A phenylalanine on a strand of the target, a DUF5640 domain-containing protein from Bacteroidales, offers its aromatic ring to a nanobody. All structures and outcomes here are model predictions rather than experimental results.

Target sequence: MKNILFTLFAILILTSCSKDEEDWTELNSNNIIGYWSTGIEGTHKLLSFDEDGTGSFGIYSNATPISFQMFDYKIEEGRIYIYDVYPDEKTPYYLDCKISGTTLKVETGSEAGTYKKQK

Starting nanobody: EVQLVESGGGLVQPGGSLTLSCAASGFTYLPNIDAWYRQAPGKKRELVAYILQNGKADYMDSVKGRFTISRDNAKNSVYLQMNSLRAEDTAVYYCAKQVLRPEDDYLYLVIYWGQGTLVTVSS

Structure prediction before any mutation:
């Protein structure tokens, strides 16, 4: 009798959580390439990753950059390792993120946000 | 067609100075970032200095206080004044202009590059 109620409750929990797991894929050196923005107007963040292992991060007001930095990167076990940041030097760090088609979600840090792939 | 032409490179002794110039033509949009990059033998191209549309400029740490980026919007030209040159400043220097424009529901970003000008710092 008690096992039936537990099973139904567990099934409901699993169905409510499974959608997010199925939409995300493993980040790799191919699917990250391009540039990504949290918007096209107003204040937004722009991340770029190039095939040569370089990238950039900027905060923009419309088309006007408010801040801009360059970095080198590589993919390590589904995480983005950021290093040689300039002009404002930073200790190397990881971006923890998830990717699904044209959506990139950066979980924490100053780069945090939900990005859409641009042209 | 967009063209960027760098000039002002050459051979100079340590402690010397050079002024690099970048003349631009054919732009239909104002650049949102003007920049100087350099590439030394065996190294990746690196950002040396940039200047934003609002006039704010910044530099890589190793050139701060020695290099100055400036822009003449009337001539659509950007300059790099390089003072107190060191052997490690030896590189091909490239000007770059970033244009960001909306296109439908997307942003379109393009970077235009010059062909580069060689700076050699040697005694």
């Amino acid at each position: 009798m008690k096992n039936i109620l537990f099973t139904l409750f567990a099934i409901l929990i699993l169905t409510s959580c499974s959608k997010d797991e199925e939409d995300w894929t493993e980040l790799n050196s191919n699917n990250i390439i391009g540039y990504w923005s949290t918007g096209i107007e107003g204040t937004h963040k722009l991340l770029s990753f190039d095939e040569d292992g370089t990238g950039s991060f900027g905060i923009y007001s419309n088309a006007t950059p408010i801040s801009f930095q360059m970095f080198d990167y590589k993919i390590e076990e589904g995480r983005i390792y950021i290093y040689d940041v300039y002009p404002d030097e930073k200790t190397p760090y990881y971006l923890d993120c998830k990717i699904s088609g044209t959506t990139l979600k950066v979980e924490t840090g100053s780069e945090a946000g939900t990005y859409k792939k641009q042209k | 067609e967009v063209q960027l032409v760098e000039s002002g490179g050459g051979l100079v002794q340590p402690g010397g100075s050079l002024t690099l110039s970048c003349a631009a033509s054919g732009f239909t949009y104002l650049p949102n970032i003007d920049a100087w990059y350099r590439q030394a033998p065996g190294k990746k191209r690196e950002l040396v200095a940039y200047i934003l549309q609002n006039g704010k400029a910044d530099y890589m740490d190793s050139v701060k206080g020695r290099f100055t980026i400036s822009r003449d919007n009337a001539k659509n030209s950007v300059y790099l004044q390089m003072n107190s040159l060191r052997a490690e400043d030896t590189a091909v220097y490239y000007c770059a202009k970033q244009v960001l424009r909306p296109e439908d529901d997307y942003l379109y970003l393009v970077i235009y590059w010059g062909q580069g000008t060689l700076v050699t710092v040697s005694s």

That ring, target F68, meets binder I33, L47 and Y50, while the binder's CDR3 loop reaches target Y35, I40, Y60 and Q118. Each candidate mutates the working design, meaning the best nanobody so far, and is judged against it.

## Candidate 1: Two loops

Problem: What does L52→M/Y59→I/L109→V do across CDR2 and CDR3?

Solution: It is expected to hurt and is dropped. Originally, L52 meets target P65, Y59 grazes target P87, and L109 rests against target Y35 and L46. The mutant cannot be placed reliably, and no single mutation can be blamed.

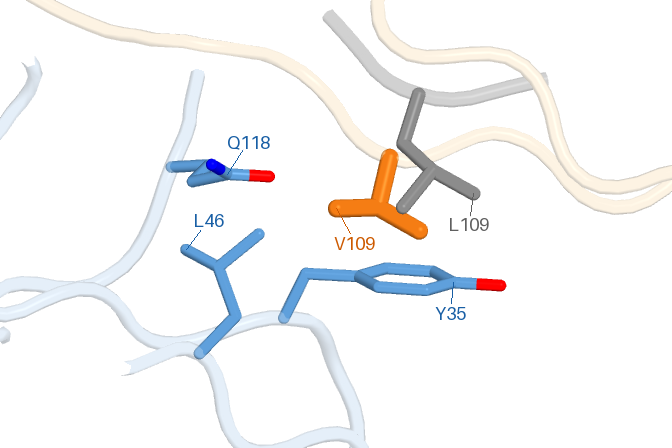
L109→V beside target Y35, L46 and Q118, with the old side chain gray, the new one orange and target residues blue. Throughout, dashed lines are the polar contacts of just the one model drawn; the text counts only contacts that most of the models share.

## Candidate 2: A larger ring

Problem: How does Y59→W fare in CDR2?

Solution: It is predicted to be tolerated, without benefit, so tyrosine stays. Y59 only brushes target P87 and tryptophan finds no lasting contact, suggesting a peripheral position.

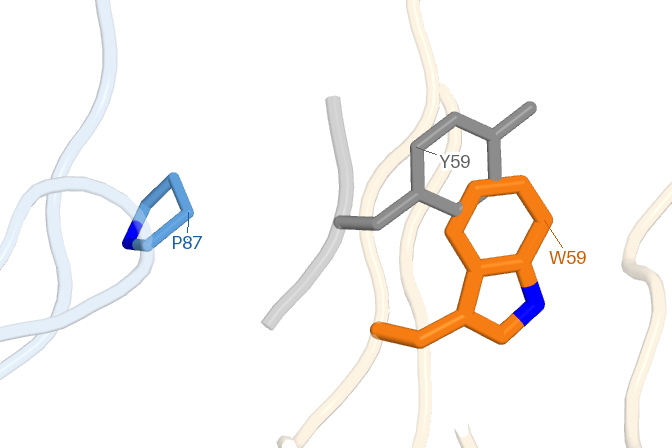
Y59→W near target P87.

## Candidate 3: Amide to hydrocarbon

Problem: What about N54→L in CDR2?

Solution: This is expected to help and joins the working design. Asparagine has no consistent partner, whereas leucine lies against target T64, plausibly burying the threonine's methyl group.

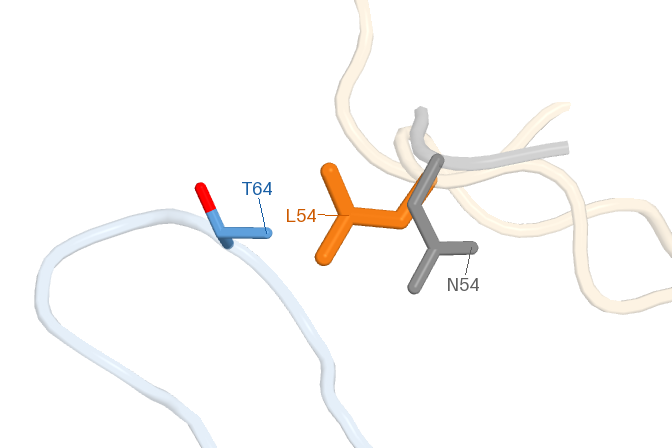
N54→L beside target T64.

## Candidate 4: A small hydroxyl

Problem: Does L100→S suit CDR3?

Solution: The candidate is expected to be a weaker binder and is set aside. Leucine covers target L46, Y60 and A63, while serine hydrogen-bonds to the A63 backbone. That bond apparently cannot repay the lost nonpolar contact.

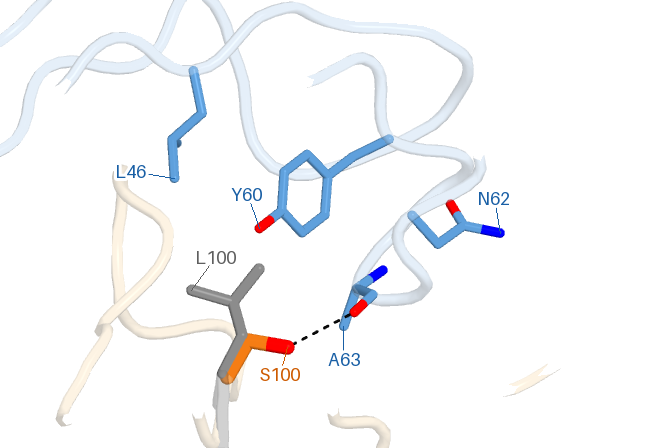
L100→S among target L46, Y60, N62 and A63.

## Candidate 5: Charge and shape

Problem: What follows from A57→T/D58→S/P102→I in CDR2 and CDR3?

Solution: The set is predicted to be advantageous and is carried forward. Position 57 remains without a steady partner. S58 keeps contact with target P87 while removing a negative charge near target D88. P102 skims target I40 and A63, whereas I102 settles against target I40 and N62. Less repulsion and closer packing could both contribute, but neither is isolated.

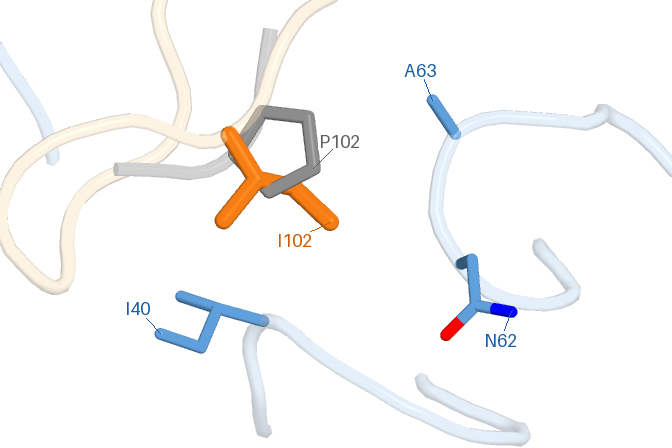
P102→I with target I40, N62 and A63.

## Candidate 6: A branched side chain

Problem: How does CDR3 take Q98→I?

Solution: A stronger binder is expected, and I98 is kept. Glutamine's hydrogen bond to target Y60 gives way to contact with target F68. Elsewhere, binder P31 gains target A63 and T64, and framework Y37 gains target M70, though binder N32 loses its contacts. Extra hydrocarbon around F68 may outweigh the polar losses.

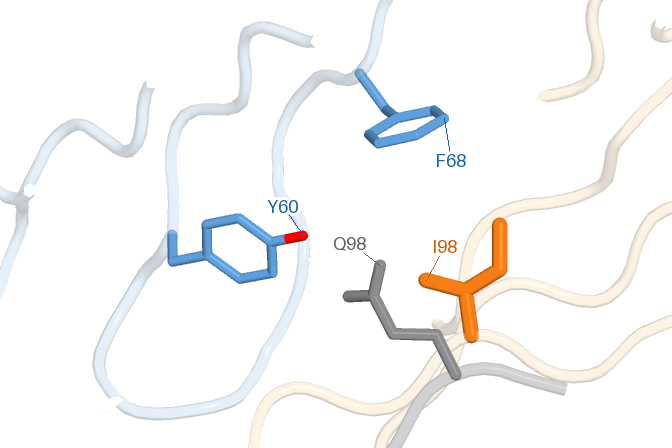
Q98→I with target Y60 and F68.

## Candidate 7: Glycine

Problem: Does S58→G matter in CDR2?

Solution: It is predicted to be severely damaging, so serine remains. Serine lightly touches target P87 and D88, and glycine still grazes P87, so local contacts explain little. Added flexibility might unsettle the interface, as binder Y37 loses target M70 and binder I98 loses target F68.

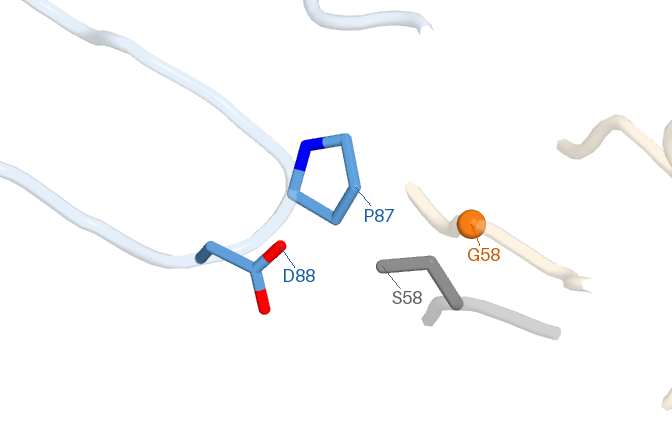
S58→G near target P87 and D88.

## Candidate 8: Smaller, larger, charged

Problem: What comes of I33→V/I98→W/Y106→E in CDR1 and CDR3?

Solution: The combination is expected to hurt and is discarded. V33 retains target P65 and F68, while W98 extends beyond F68 to target S56 and M70. Y106 leans on target Q118 and K119, but E106 scarcely reaches K119, and binder L107 loses its backbone hydrogen bond to Q118. Those losses may matter, though the mutations' effects cannot be separated.

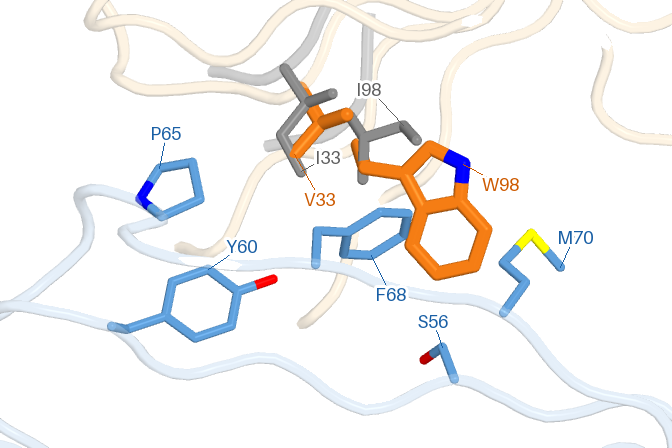
I33→V/I98→W among target S56, Y60, P65, F68 and M70.

## Candidate 9: A long amine

Problem: What happens with L100→K in CDR3?

Solution: Predicted binding is essentially unchanged, and leucine stays. Leucine now contacts only target Y60. Lysine keeps that contact, reaches target L46, and hydrogen-bonds to target H44 and the N62 backbone. Its hydrocarbon stem probably stands in for leucine as serine cannot.

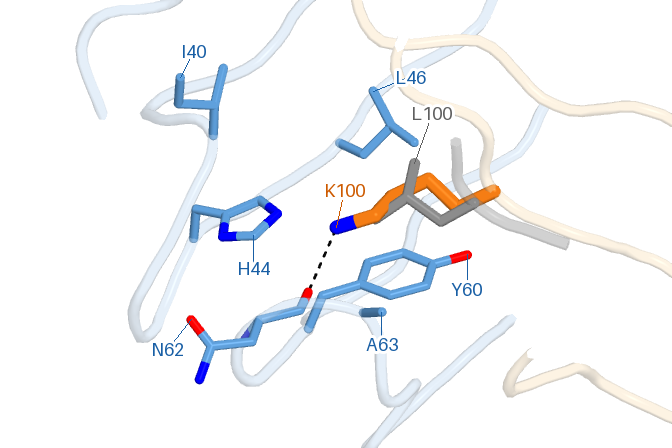
L100→K among target H44, L46, Y60 and N62.

## Candidate 10: Ring to chain

Problem: How does Y50→K play out in CDR2?

Solution: A far weaker binder is expected, so Y50 is retained. Both residues contact target P87 and hydrogen-bond to the target F68 backbone, but only tyrosine also nestles against F68. The broad aromatic surface therefore seems important.

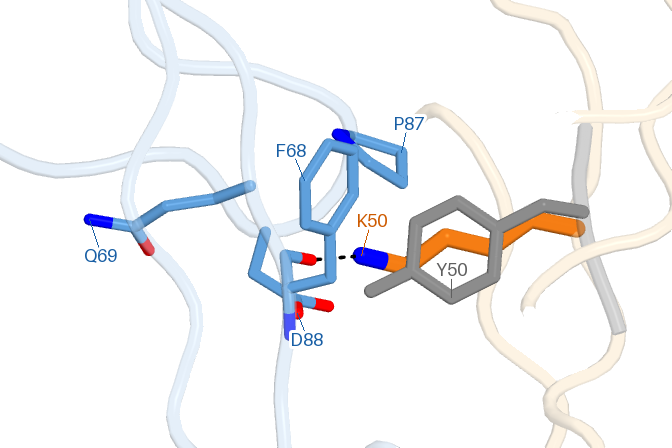
Y50→K beside target F68, Q69, P87 and D88.

## Candidate 11: Threonine

Problem: What is the effect of L54→T in CDR2?

Solution: It is expected to hurt and is not adopted. Leucine's contact with target T64 disappears. Like the original asparagine, threonine may be too polar or too short to hold it.

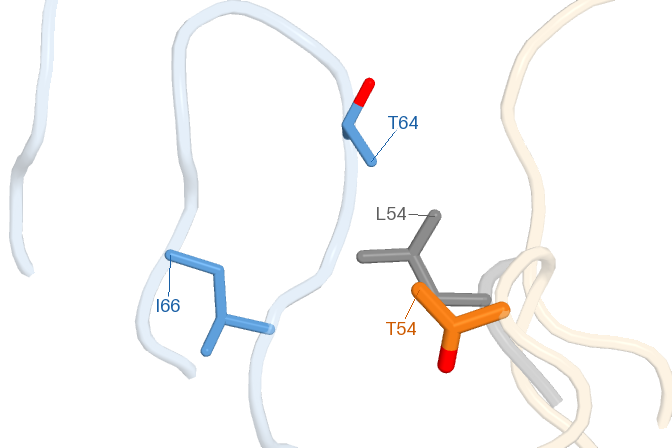
L54→T near target T64 and I66.

## Candidate 12: An unbranched side chain

Problem: Does I33→M suit CDR1?

Solution: This mutation is predicted to be highly damaging, and isoleucine stays. I33 fits against target P65 and F68, while the methionine variant yields no trustworthy arrangement. A compact, branched shape may be needed, but there are no new contacts to confirm this.

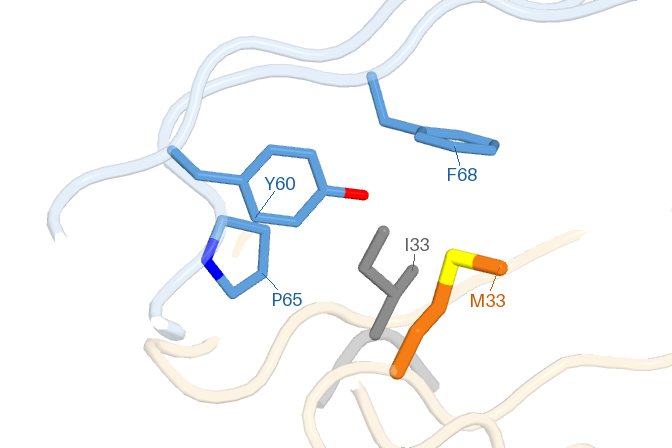
I33→M with target Y60, P65 and F68.

## Candidate 13: A methyl group

Problem: Where does L107→A in CDR3 lead?

Solution: It is expected to help and enters the working design. Alanine gives up leucine's packing against target S37, I40, L46 and Q118 but preserves the backbone hydrogen bond to Q118. Binder D105 now reaches I40. The contacts do not readily explain the gain, though leucine may crowd the loop.

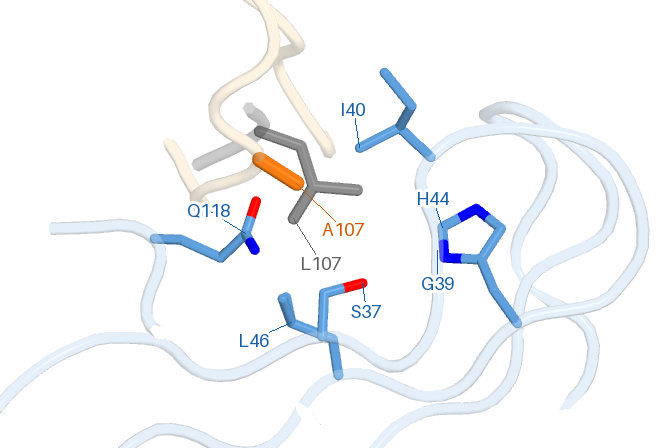
L107→A among target S37, I40, L46 and Q118.

## Candidate 14: Chain to ring

Problem: How does CDR2 respond to L52→F?

Solution: The result is expected to be a much weaker binder, so leucine remains. L52 touches target P65 and I66, whereas phenylalanine meets target P65, S67 and F68. Binder Q53 loses target P65 and binder L54 loses target T64, suggesting that the ring displaces its neighbours.

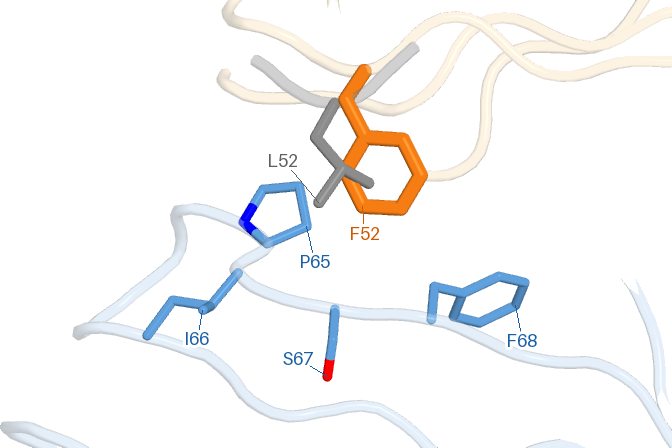
L52→F along target P65, I66, S67 and F68.

## Candidate 15: Arginine

Problem: What does Y108→R do in CDR3?

Solution: It is predicted to be damaging and is left out. Tyrosine spans target Y35 and K119, while arginine keeps only Y35. Its positive charge may sit poorly beside the lysine.

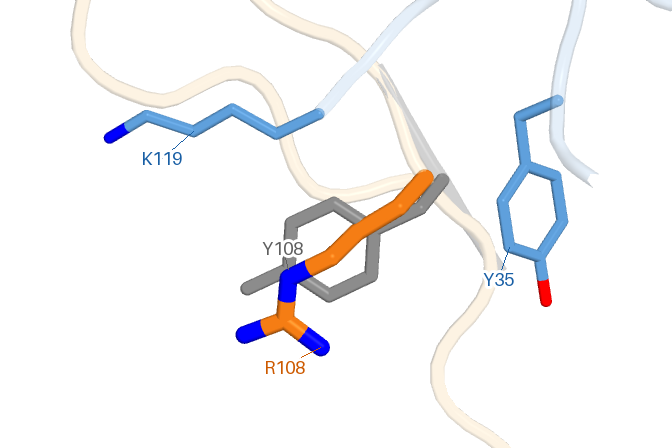
Y108→R with target Y35 and K119.

## Candidate 16: Three loops

Problem: How does P31→M/Y50→M/Y108→L fare, with one mutation in each CDR?

Solution: It is expected to hurt greatly and is rejected. M31 only skims target A63 and T64, where proline sits snugly. M50 keeps target F68 and P87 but lacks tyrosine's hydrogen bond to the F68 backbone. L108 lets go of target Y35 and K119. Any of these losses could contribute.

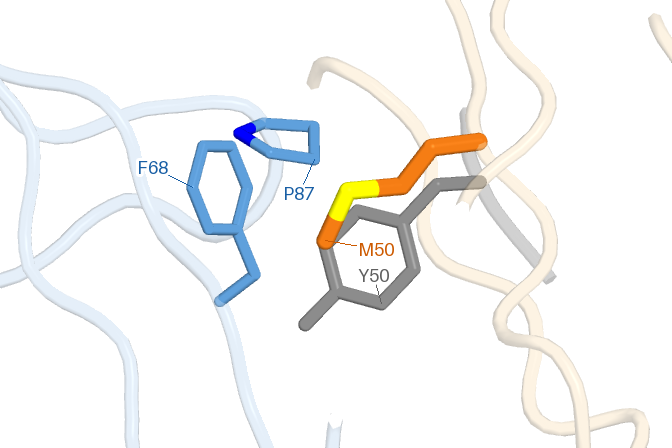
Y50→M beside target F68 and P87.

## What this target wants

The best design carries N54→L/A57→T/D58→S/Q98→I/P102→I/L107→A and is expected to be a far stronger binder than the start.

Final sequence: EVQLVESGGGLVQPGGSLTLSCAASGFTYLPNIDAWYRQAPGKKRELVAYILQLGKTSYMDSVKGRFTISRDNAKNSVYLQMNSLRAEDTAVYYCAKIVLRIEDDYAYLVIYWGQGTLVTVSS

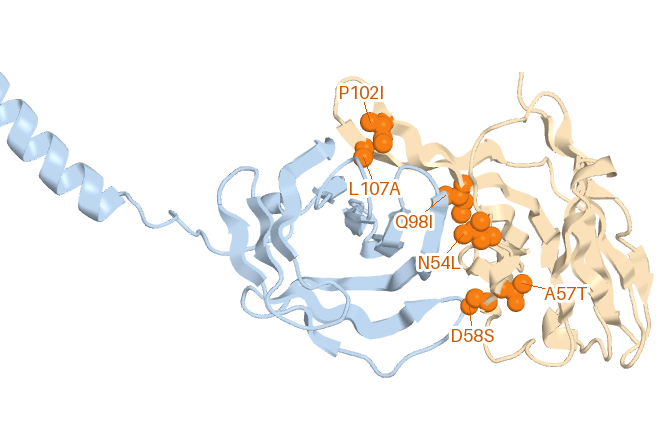
The final complex, with the target pale blue, the binder pale orange and mutated side chains as orange spheres.

The predictions favor closely fitted nonpolar side chains along target T64 to F68: isoleucine at binder 33 and 98, leucine at 52 and 54, and tyrosine at 50, which supplies both a ring and a hydrogen bond. In CDR3, they favor enough hydrocarbon at 100 to reach target Y60, a small residue at 107 whose backbone bonds to target Q118, and tyrosine at 108 against target Y35 and K119. Binder S58 near target D88 and I102 against target I40 are favored as part of a group.

They argue against methionine at binder 33, lysine at 50, phenylalanine at 52, glycine at 58, arginine at 108, and short polar residues at 54 or 100. Around target F68, shape appears to matter as much as hydrophobicity.